# Substitutions in a minibinder against a Sessilibacter corallicola nucleotidyltransferase family protein

Target sequence: MSSSSASADLTNSCLVNPDIANLVARKLPEVRDLCIRFRVQELYLFGSAVDGRFSNETSDVDFLVDFGCLEPLLLDEYWLKLWLALQSVYARPVDLVLKKNATDPGFKRYLELYKVSVFNHSEAG

Starting binder sequence: MGKEELFEKFQKLFQEAFRELSGADPEDAEDVYDDNIKQIEEMVDEIRKEVGDDDDDDDEEIAERIERLFKTFEKALEEILEEVKEKDKKKR

Here is the predicted structure of the unmutated complex.
């Protein structure tokens, strides 16, 4: 089973900067391994990388993560370790937002419009 | 303050601390680390004091969870501090 569908989604989005899509796509194998290691259910890219606002000088890479039914203490640890690992992978600041904490209606609407799937455990398993 | 709002607030503080330290000049790194850790620690202490005055079991559980998360974050941030300080050594 290939992970190329996530790469194709990034490059096919009309709002994603092609250079940023290639940056994210080149590291997807490493990101996928991290998601498996830390029991991620879903991972999405959002923010300036996908909404047309990306600036190479100062832009963070923004991820939305859902760990599913992970125990609270383990969730805290895995969130922190995943966040640190993603910053190392992309060599720039990363915001890692828990999906369960994204409760503001305006932000949820934004995510539904702009988020792009990077990893889905159901497709992996 | 609700449990999810308190947890979200701590996550944002952790992310800001990490961002500031990762971008710090090596000569400033130790001060940036100390200032951010002190700020977060003060918030943890305030929560512990409020739980001590209140017999709500849910508040006590969240305080313990926040303390464990803070200890994990402190260790991770210390590793970043050492990496930032080593950048200066490599330039020599």
């Amino acid at each position: 089973m290939s992970s190329s569908s996530a790469s194709a989604d990034l490059t096919n989005s009309c709002l994603v900067n092609p250079d940023i899509a290639n940056l994210v796509a080149r590291k997807l194998p490493e990101v996928r391994d991290l998601c498996i290691r830390f029991r991620v259910q879903e991972l999405y890219l959002f923010g300036s990388a996908v909404d047309g606002r990306f600036s190479n000088e100062t832009s963070d890479v923004d991820f939305l993560v859902d760990f599913g039914c992970l125990e609270p203490l383990l969730l805290d640890e895995y969130w922190l370790k995943l966040w640190l690992a993603l910053q190392s992978v992309y060599a720039r600041p990363v915001d890692l937002v828990l999906k369960k904490n994204a409760t503001d209606p305006g932000f949820k609407r934004y995510l539904e419009l702009y988020k792009v799937s990077v990893f889905n455990h159901s497709e992996a398993g | 303050m609700g449990k999810e709002e308190l947890f979200e607030k701590f996550q944002k503080l952790f992310q800001e601390a990490f961002r500031e330290l990762s971008g710090a000049d090596p000569e400033d790194a130790e001060d940036v680390y100390d200032d951010n850790i002190k700020q977060i620690e003060e918030m943890v202490d305030e929560i512990r004091k409020e739980v001590g005055d209140d017999d709500d079991d849910d508040d006590e559980e969240i305080a313990e969870r926040i303390e464990r998360l803070f200890k994990t974050f402190e260790k991770a941030l210390e590793e970043i501090l050492e990496e930032v300080k080593e950048k200066d050594k490599k330039k020599r």

The site on this nucleotidyltransferase family protein centers on a helical stretch, where the target's Leu73, Trp79, Leu80, Trp83 and Leu84 offer a greasy surface beside polar Asp76, Glu77 and Gln87. Pro93, a strand running through Val94 to Leu98, and Asn101 lie nearby. The binder is a 92-residue helical minibinder that initially has no reliable placement on the target.

All structures and binding outcomes here come from computation, not measurement. Each mutant is compared with the baseline, the best design up to that point.

## Phe14Trp and Arg68Leu

What happens with Phe14Trp in the binder's first helix and Arg68Leu in its third?

Predicted binding is weaker, so the starting design remains the baseline. The substitutions enlarge an aromatic ring and remove a positive charge, but neither design docks convincingly, leaving no contacts to explain the difference.

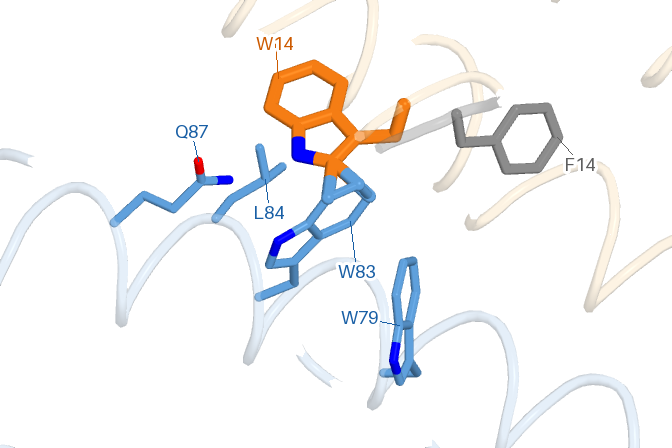
Phe14Trp is shown near Trp79, Trp83 and Leu84, with the old side chain gray, the new one orange and target residues blue. Here and below, any dashes link polar atoms that lie close in one sampled model; only those that persist from model to model count as bonds in the text.

## Gln11Tyr and Lys85Leu

How does the binder fare with Gln11Tyr in helix 1 and Lys85Leu in helix 3?

Predicted binding is much stronger, and this mutant becomes the baseline. A defined complex now appears, in which Tyr11 lies against the target's Trp79 and Leu98 and hydrogen-bonds to its Asp76. Tyrosine suits this spot, offering a ring to the nonpolar residues and a hydroxyl to the acid. Leu85 makes no lasting contact, so Tyr11 is the likelier cause, though it is not tested alone.

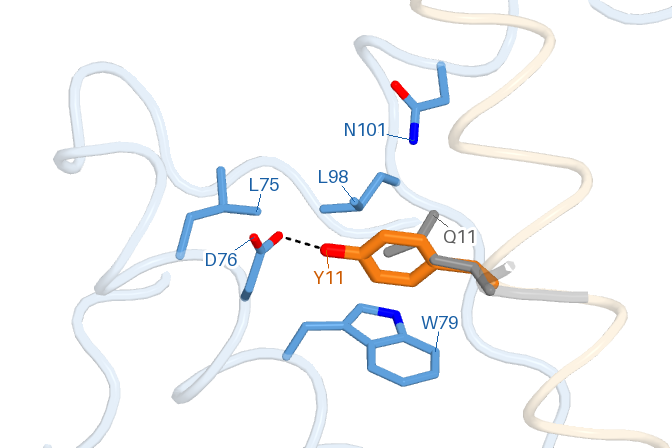
Gln11Tyr is shown with the target's Asp76, Trp79 and Leu98.

## Phe14Tyr and Arg65Lys

What follows from Phe14Tyr in helix 1 together with Arg65Lys in helix 3?

The mutant is dropped, with far weaker predicted binding and no dependable placement. In the baseline, Phe14 nestles among the target's Trp79, Leu80 and Trp83, where an added hydroxyl may be hard to accommodate. Arg65 rests against the target's Pro72 and Leu73 and forms a salt bridge with its Asp76. Lysine keeps the charge but lacks arginine's broad, flat tip. Either substitution could be responsible.

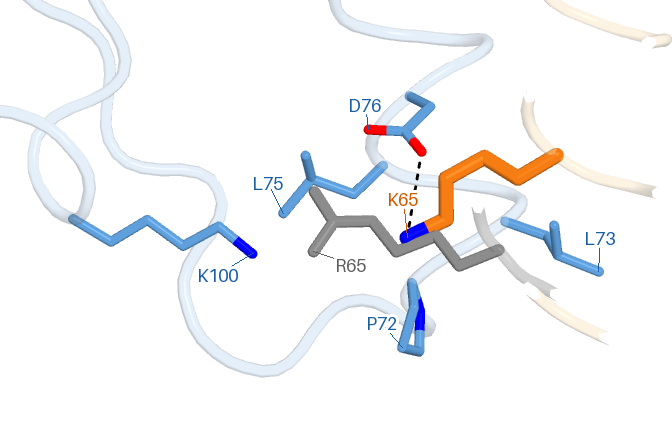
Arg65Lys is shown with the target's Pro72, Leu73 and Asp76.

## Gln15Glu and Arg68Tyr

What do Gln15Glu in helix 1 and Arg68Tyr in helix 3 do?

They make predicted binding much weaker, and neither is kept. Gln15 normally touches both target tryptophans, hydrogen-bonding to Trp83 and to the backbone of the target's Leu96. Glutamate has a similar shape, but is charged and cannot donate a hydrogen bond, which may be why the binder no longer settles. Replacing Arg68, which leans on the target's Leu73, could also contribute.

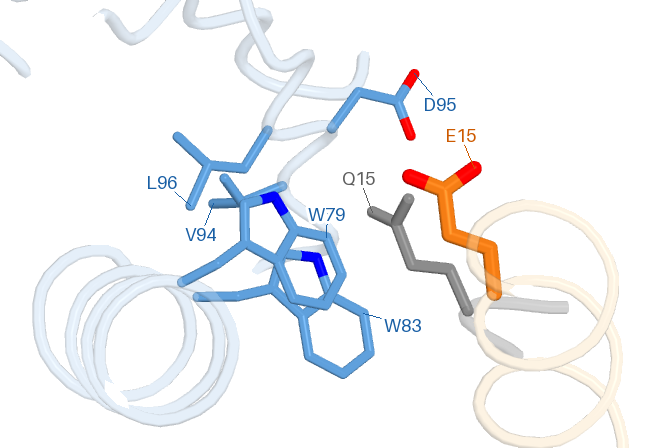
Gln15Glu is shown with the target's Trp79, Trp83 and Leu96.

## Phe18Tyr and Arg68Lys

Where do Phe18Tyr in helix 1 and Arg68Lys in helix 3 leave the design?

Predicted binding is stronger, and both enter the baseline. Tyr18 covers the target's Trp83 and Leu84 as phenylalanine did, and Lys68 still meets its Leu73. The binder's Arg19 actually loses a hydrogen bond to the backbone of the target's Val94, so the contacts do not explain the gain.

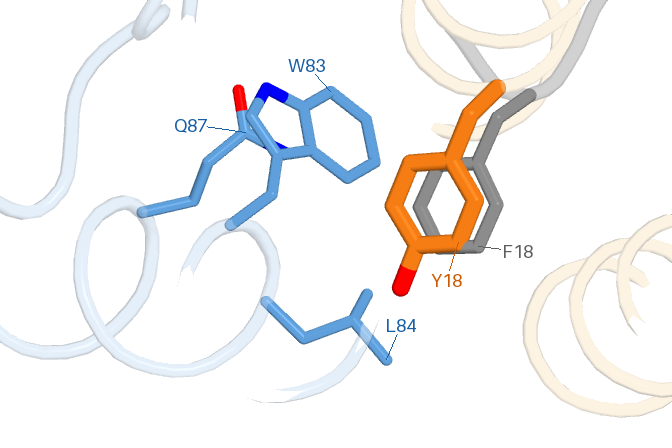
Phe18Tyr is shown with the target's Trp83, Leu84 and Gln87.

## Gln15Leu and Tyr18Leu

What is the effect of Gln15Leu and Tyr18Leu, both in helix 1?

Predicted binding becomes far weaker, and the baseline stands. No credible complex remains. Leucine cannot make Gln15's hydrogen bonds to the target's Trp83 and Leu96, and it offers Trp83 and Leu84 less surface than the ring of Tyr18. Being hydrophobic is apparently not enough at one or both positions.

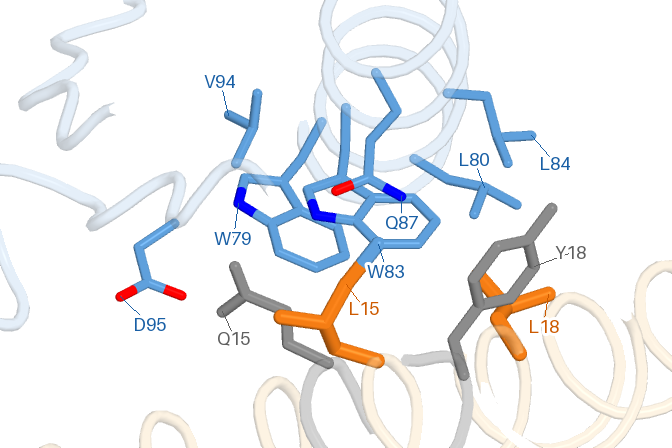
Gln15Leu and Tyr18Leu are shown with the target's Trp79, Trp83 and Leu84.

## Tyr11Met and Phe14Ile

How does helix 1 respond to Tyr11Met and Phe14Ile?

This mutant has much weaker predicted binding and is set aside. The binder shifts: Met11 retains only the target's Trp79, losing Leu98 and the Asp76 hydrogen bond, while Ile14 reaches only Trp83. The binder's Tyr18 gains contact with the target's Gln87, but Gln15 loses both hydrogen bonds and Glu8 leaves the target's Asn101. The two rings seem to hold the helix in position for their neighbors.

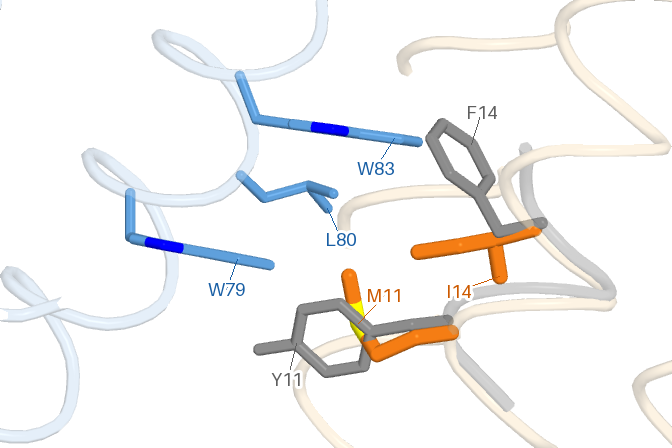
Tyr11Met and Phe14Ile are shown with the target's Trp79, Leu80 and Trp83, with the old binder laid onto the new pose.

## Tyr18Thr and Arg65His

What comes of Tyr18Thr in helix 1 and Arg65His in helix 3?

Both are discarded, as predicted binding is much weaker and the binder's position becomes uncertain. Threonine is probably too small to span the target's Trp83 and Leu84. Histidine, shorter than arginine and mostly uncharged, is unlikely to preserve the salt bridge to the target's Asp76.

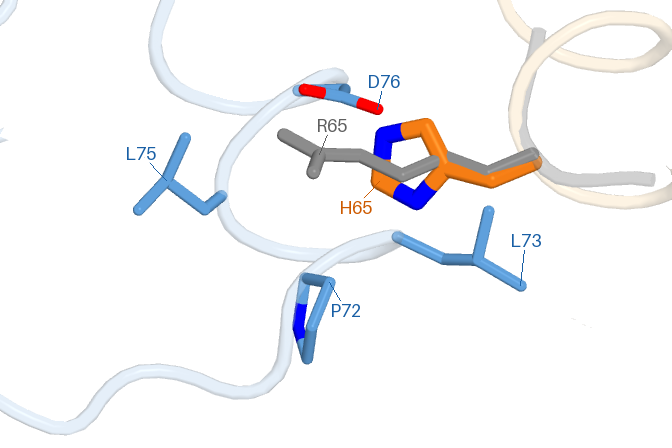
Arg65His is shown near the target's Pro72, Leu73 and Asp76, with the mutant laid onto the baseline's pose.

## Phe7Tyr, Phe14Trp, Gln15Asn and Arg65Val

What if Phe7Tyr, Phe14Trp and Gln15Asn in helix 1 accompany Arg65Val in helix 3?

Predicted binding is far weaker, so the baseline is unchanged. Phe7 only grazes the target's Asn101, but the other three positions are central. Tryptophan may crowd the space by the target's Trp79, Leu80 and Trp83, asparagine may fall short of Gln15's partners, and valine cannot form a salt bridge. Without a trustworthy complex, these effects cannot be separated.

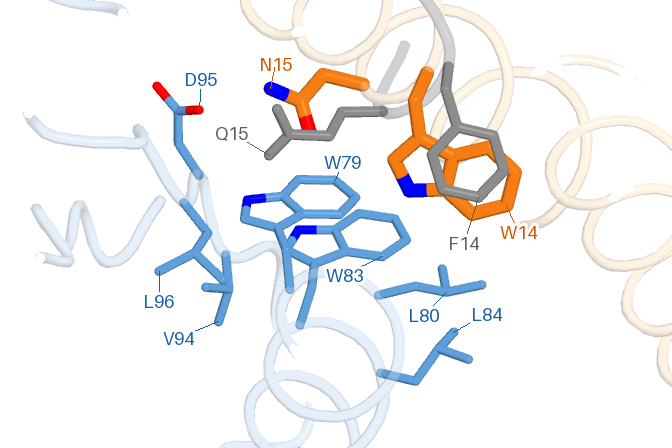
Phe14Trp and Gln15Asn are shown near the target's Trp79, Trp83 and Leu96, with the mutant laid onto the baseline's pose.

## Glu8Ala and Arg19His

How do Glu8Ala and Arg19His in helix 1 affect the design?

The pair gives stronger predicted binding and is carried forward. Ala8 touches the target's Asn101, as glutamate did. His19 gives up arginine's salt bridge with the target's Asp60, but keeps Pro93, adds contact with Trp83 and hydrogen-bonds to Gln87. A compact polar ring plausibly suits this border between aromatic and polar surface, although Ala8, which favors helices, may share the credit.

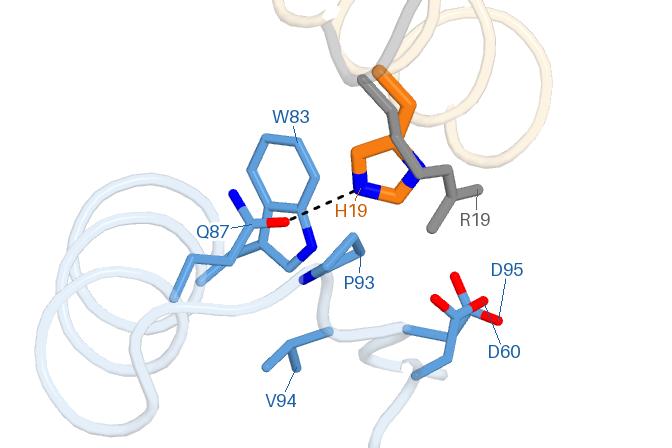
Arg19His is shown with the target's Asp60, Trp83, Gln87 and Pro93.

## Leu69Ser and Thr72Val

What difference do Leu69Ser and Thr72Val make in helix 3?

Predicted binding is about the same, and neither is adopted. Ser69 still meets the target's Asp76, while Val72 trades a faint contact with its Leu80 for one with Glu77. Elsewhere, the binder's Glu4, Tyr11 and Glu61 gain contact with the target's Thr103, Asp76 and Pro72, respectively, but Arg65 slips off Pro72 and Leu73. Gains and losses may cancel.

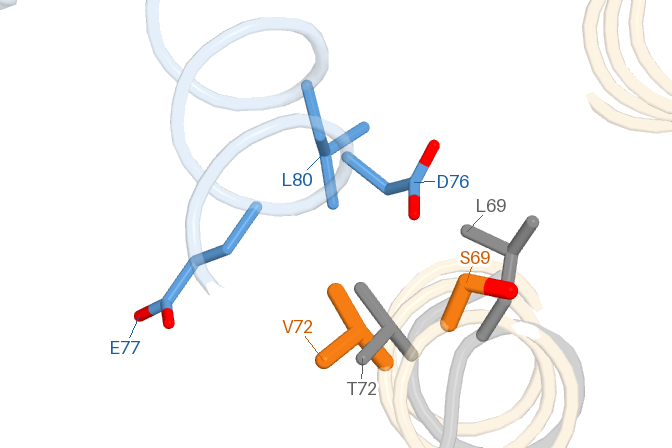
Leu69Ser and Thr72Val are shown with the target's Asp76, Glu77 and Leu80.

## Gly2Ser, Ser22Met, Asp54Ser and Thr72Leu

What results from Gly2Ser and Asp54Ser in loops, Ser22Met in helix 1 and Thr72Leu in helix 3?

Predicted binding is stronger, and all four join the baseline. Leu72 sits against the target's Asp76 and Leu80, where threonine only brushed Leu80. The longer nonpolar side chain probably fills the gap better, though its effect is not isolated. Met22 lightly touches the target's Gln87, and neither loop position makes a persistent contact.

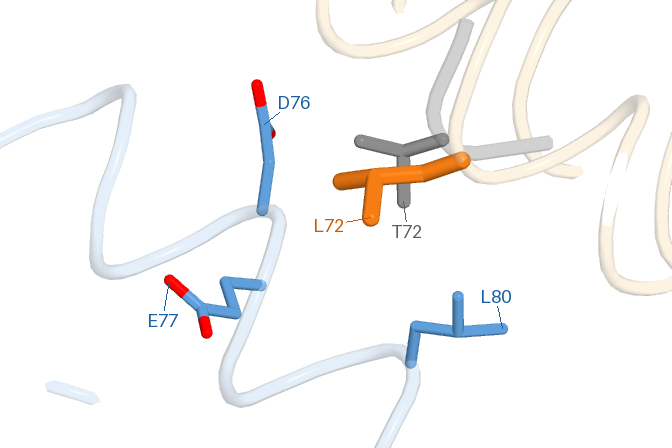
Thr72Leu is shown with the target's Asp76, Glu77 and Leu80.

## Glu4Gln, Tyr11His, Phe14Tyr and Arg65Phe

What happens when Glu4Gln, Tyr11His and Phe14Tyr in helix 1 are combined with Arg65Phe in helix 3?

Much weaker predicted binding rules this mutant out. The binder docks differently: His11 moves to the target's Trp83, Val94 and Asp95, and Tyr14 to Trp83 and Gln87. Gln4 reaches the target's Trp79, Leu98 and Asn101, while Phe65 lies over Asp76, Trp79 and Leu80. Positions 4, 11 and 14 all form new hydrogen bonds, but these apparently cannot replace the original arrangement, including the bonds from Tyr11 and Arg65 to the target's Asp76.

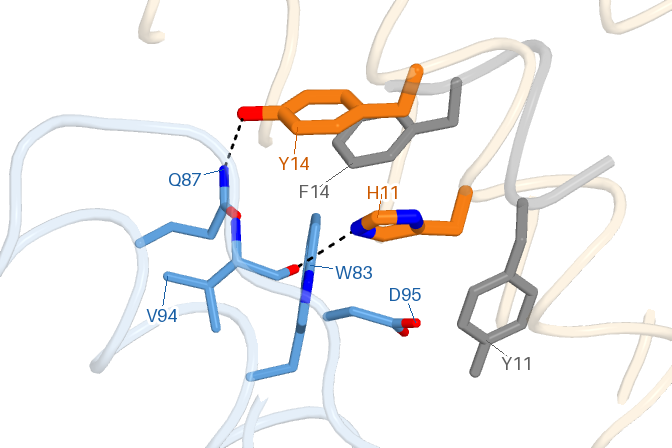
Tyr11His and Phe14Tyr are shown with the target's Trp83, Gln87, Val94 and Asp95, with the old binder laid onto the new pose.

## Phe14Val and Lys71Glu

How does the mutant with Phe14Val in helix 1 and Lys71Glu in helix 3 compare?

Its predicted binding is weaker, and the baseline stays. Val14 keeps the target's Trp79 but loses Leu80 and Trp83, while position 71 has no regular target partner either way. The binder's Lys68 and Phe73 also lose contacts, though Phe7, Tyr18 and Glu64 gain some. The likeliest explanation is that valine underfills the space phenylalanine occupies.

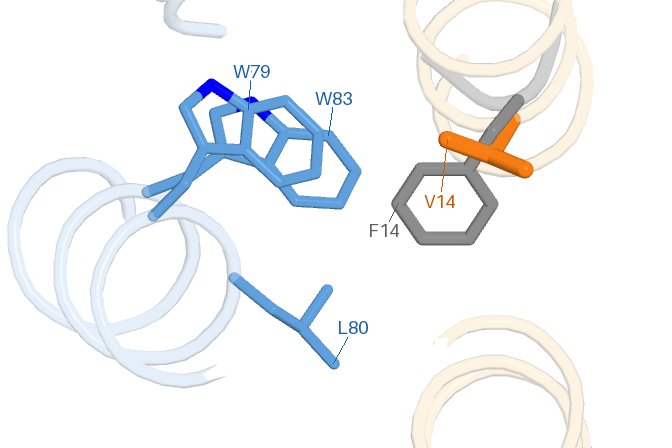
Phe14Val is shown with the target's Trp79, Leu80 and Trp83.

## Glu30Gln and Asp57Pro

What do Glu30Gln in helix 2 and Asp57Pro in a loop bring?

Predicted binding is essentially unchanged, and they are not retained. Each removes a negative charge, but neither position engages the target before or after, which fits the neutral result.

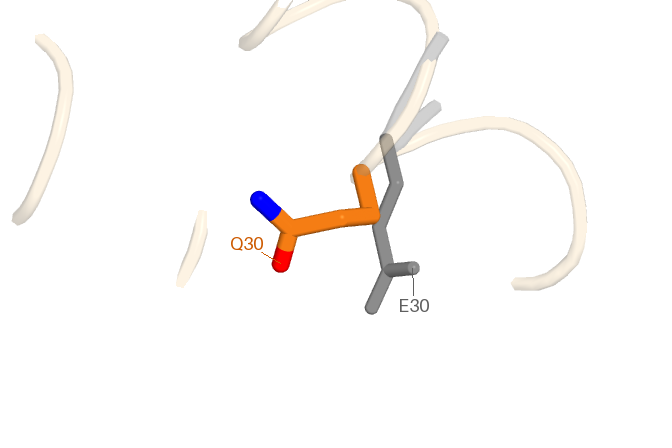
Glu30Gln is shown, with no target residue close enough to be drawn.

## Glu64Ile and Lys91Met

What is the outcome of Glu64Ile and Lys91Met in helix 3?

The baseline holds, since predicted binding stays about level. Glu64 only skims the target's Leu73, and isoleucine loses that contact, while position 91 is uninvolved in either form. Extra hydrophobicity seems to offer little where it meets no target surface.

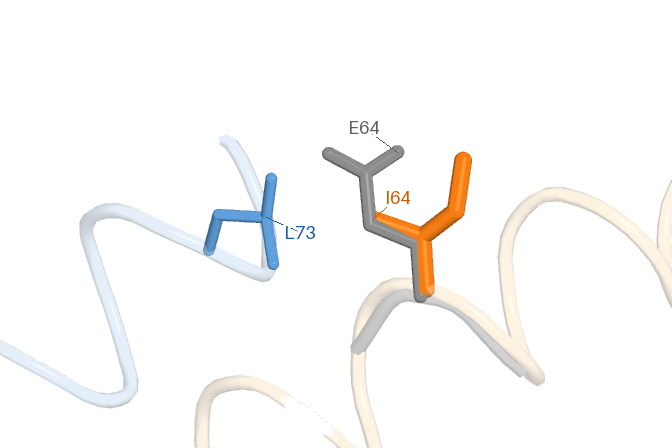
Glu64Ile is shown with the target's Leu73.

## Ala8Gln and Gln15Met

What changes with Ala8Gln and Gln15Met in helix 1?

Predicted binding is weaker, and both are left behind. Gln8 exchanges alanine's contact with the target's Asn101 for glancing ones with Val97, Leu98 and Asn101. Met15 still lies against the target's Trp79 and Trp83, but loses the hydrogen bonds to Trp83 and the Leu96 backbone. This suggests that Gln15's amide matters beyond the space it fills.

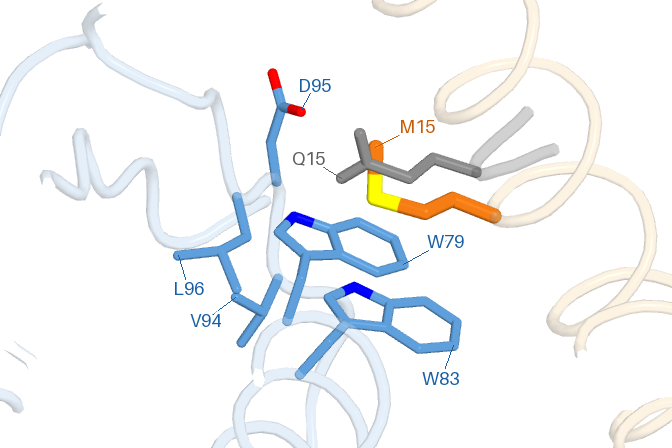
Gln15Met is shown with the target's Trp79, Trp83 and Leu96.

## Glu4Asp, Tyr18Arg, Glu64Met and Leu72Arg

How do Glu4Asp and Tyr18Arg in helix 1 fare alongside Glu64Met and Leu72Arg in helix 3?

Predicted binding is far weaker, and the mutant is rejected. It finds no convincing fit. Glu4 and Glu64 have only marginal contacts, so suspicion falls on the arginines, which bring charge to largely nonpolar spots: position 18 faces the target's Trp83 and Leu84, and position 72 faces Leu80 as well as Asp76.

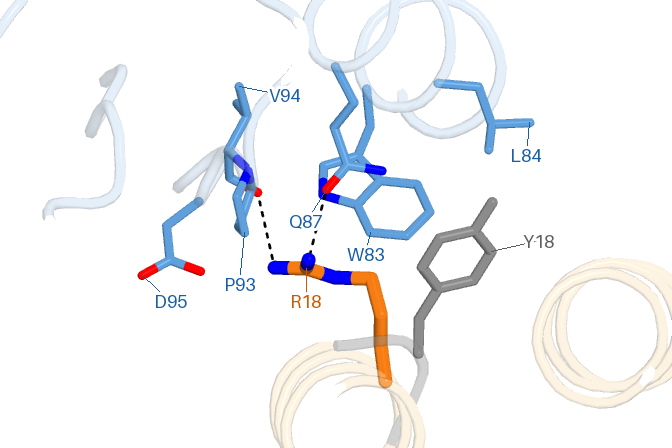
Tyr18Arg is shown with the target's Trp83, Leu84 and Gln87.

## The resulting design

The best design carries Gly2Ser, Glu8Ala, Gln11Tyr, Phe18Tyr, Arg19His, Ser22Met, Asp54Ser, Arg68Lys, Thr72Leu and Lys85Leu. Its predicted binding is much stronger than the starting design's, and its interface is confidently modelled.

Final binder sequence: MSKEELFAKFYKLFQEAYHELMGADPEDAEDVYDDNIKQIEEMVDEIRKEVGDSDDDDDEEIAERIEKLFKLFEKALEEILEEVLEKDKKKR

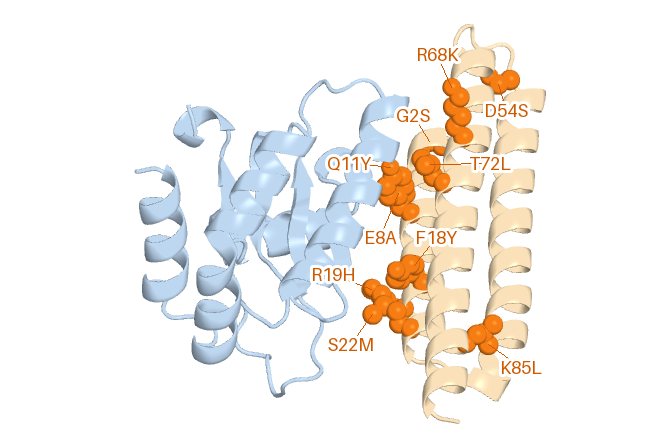
The final complex is shown with the target pale blue, the binder pale orange and side chains that differ from the start as orange spheres.

## What this target wants from a binder

The predictions favor a first helix that sets aromatic rings against the target's tryptophans and leucines: Tyr11 by Trp79 and Leu98, Phe14 among Trp79, Leu80 and Trp83, and tyrosine or phenylalanine at 18 over Trp83 and Leu84. Well-placed polar groups complete this face. Tyr11 hydrogen-bonds to the target's Asp76, Gln15 to Trp83 and the Leu96 backbone, and His19 to Gln87 and, in the final model, the Val94 backbone.

On helix 3, they favor Arg65 for its salt bridge to the target's Asp76 and a leucine at 72 against Leu80. The binder's Lys68, Phe73 and Ala76 add contacts with the target's Leu73, Trp79 and Leu80, respectively.

The predictions argue against removing the rings at 11, 14 and 18, enlarging Phe14, replacing Gln15 or Arg65, or putting charge against the nonpolar patch. Because substitutions always come in groups here, each single-position preference is an inference.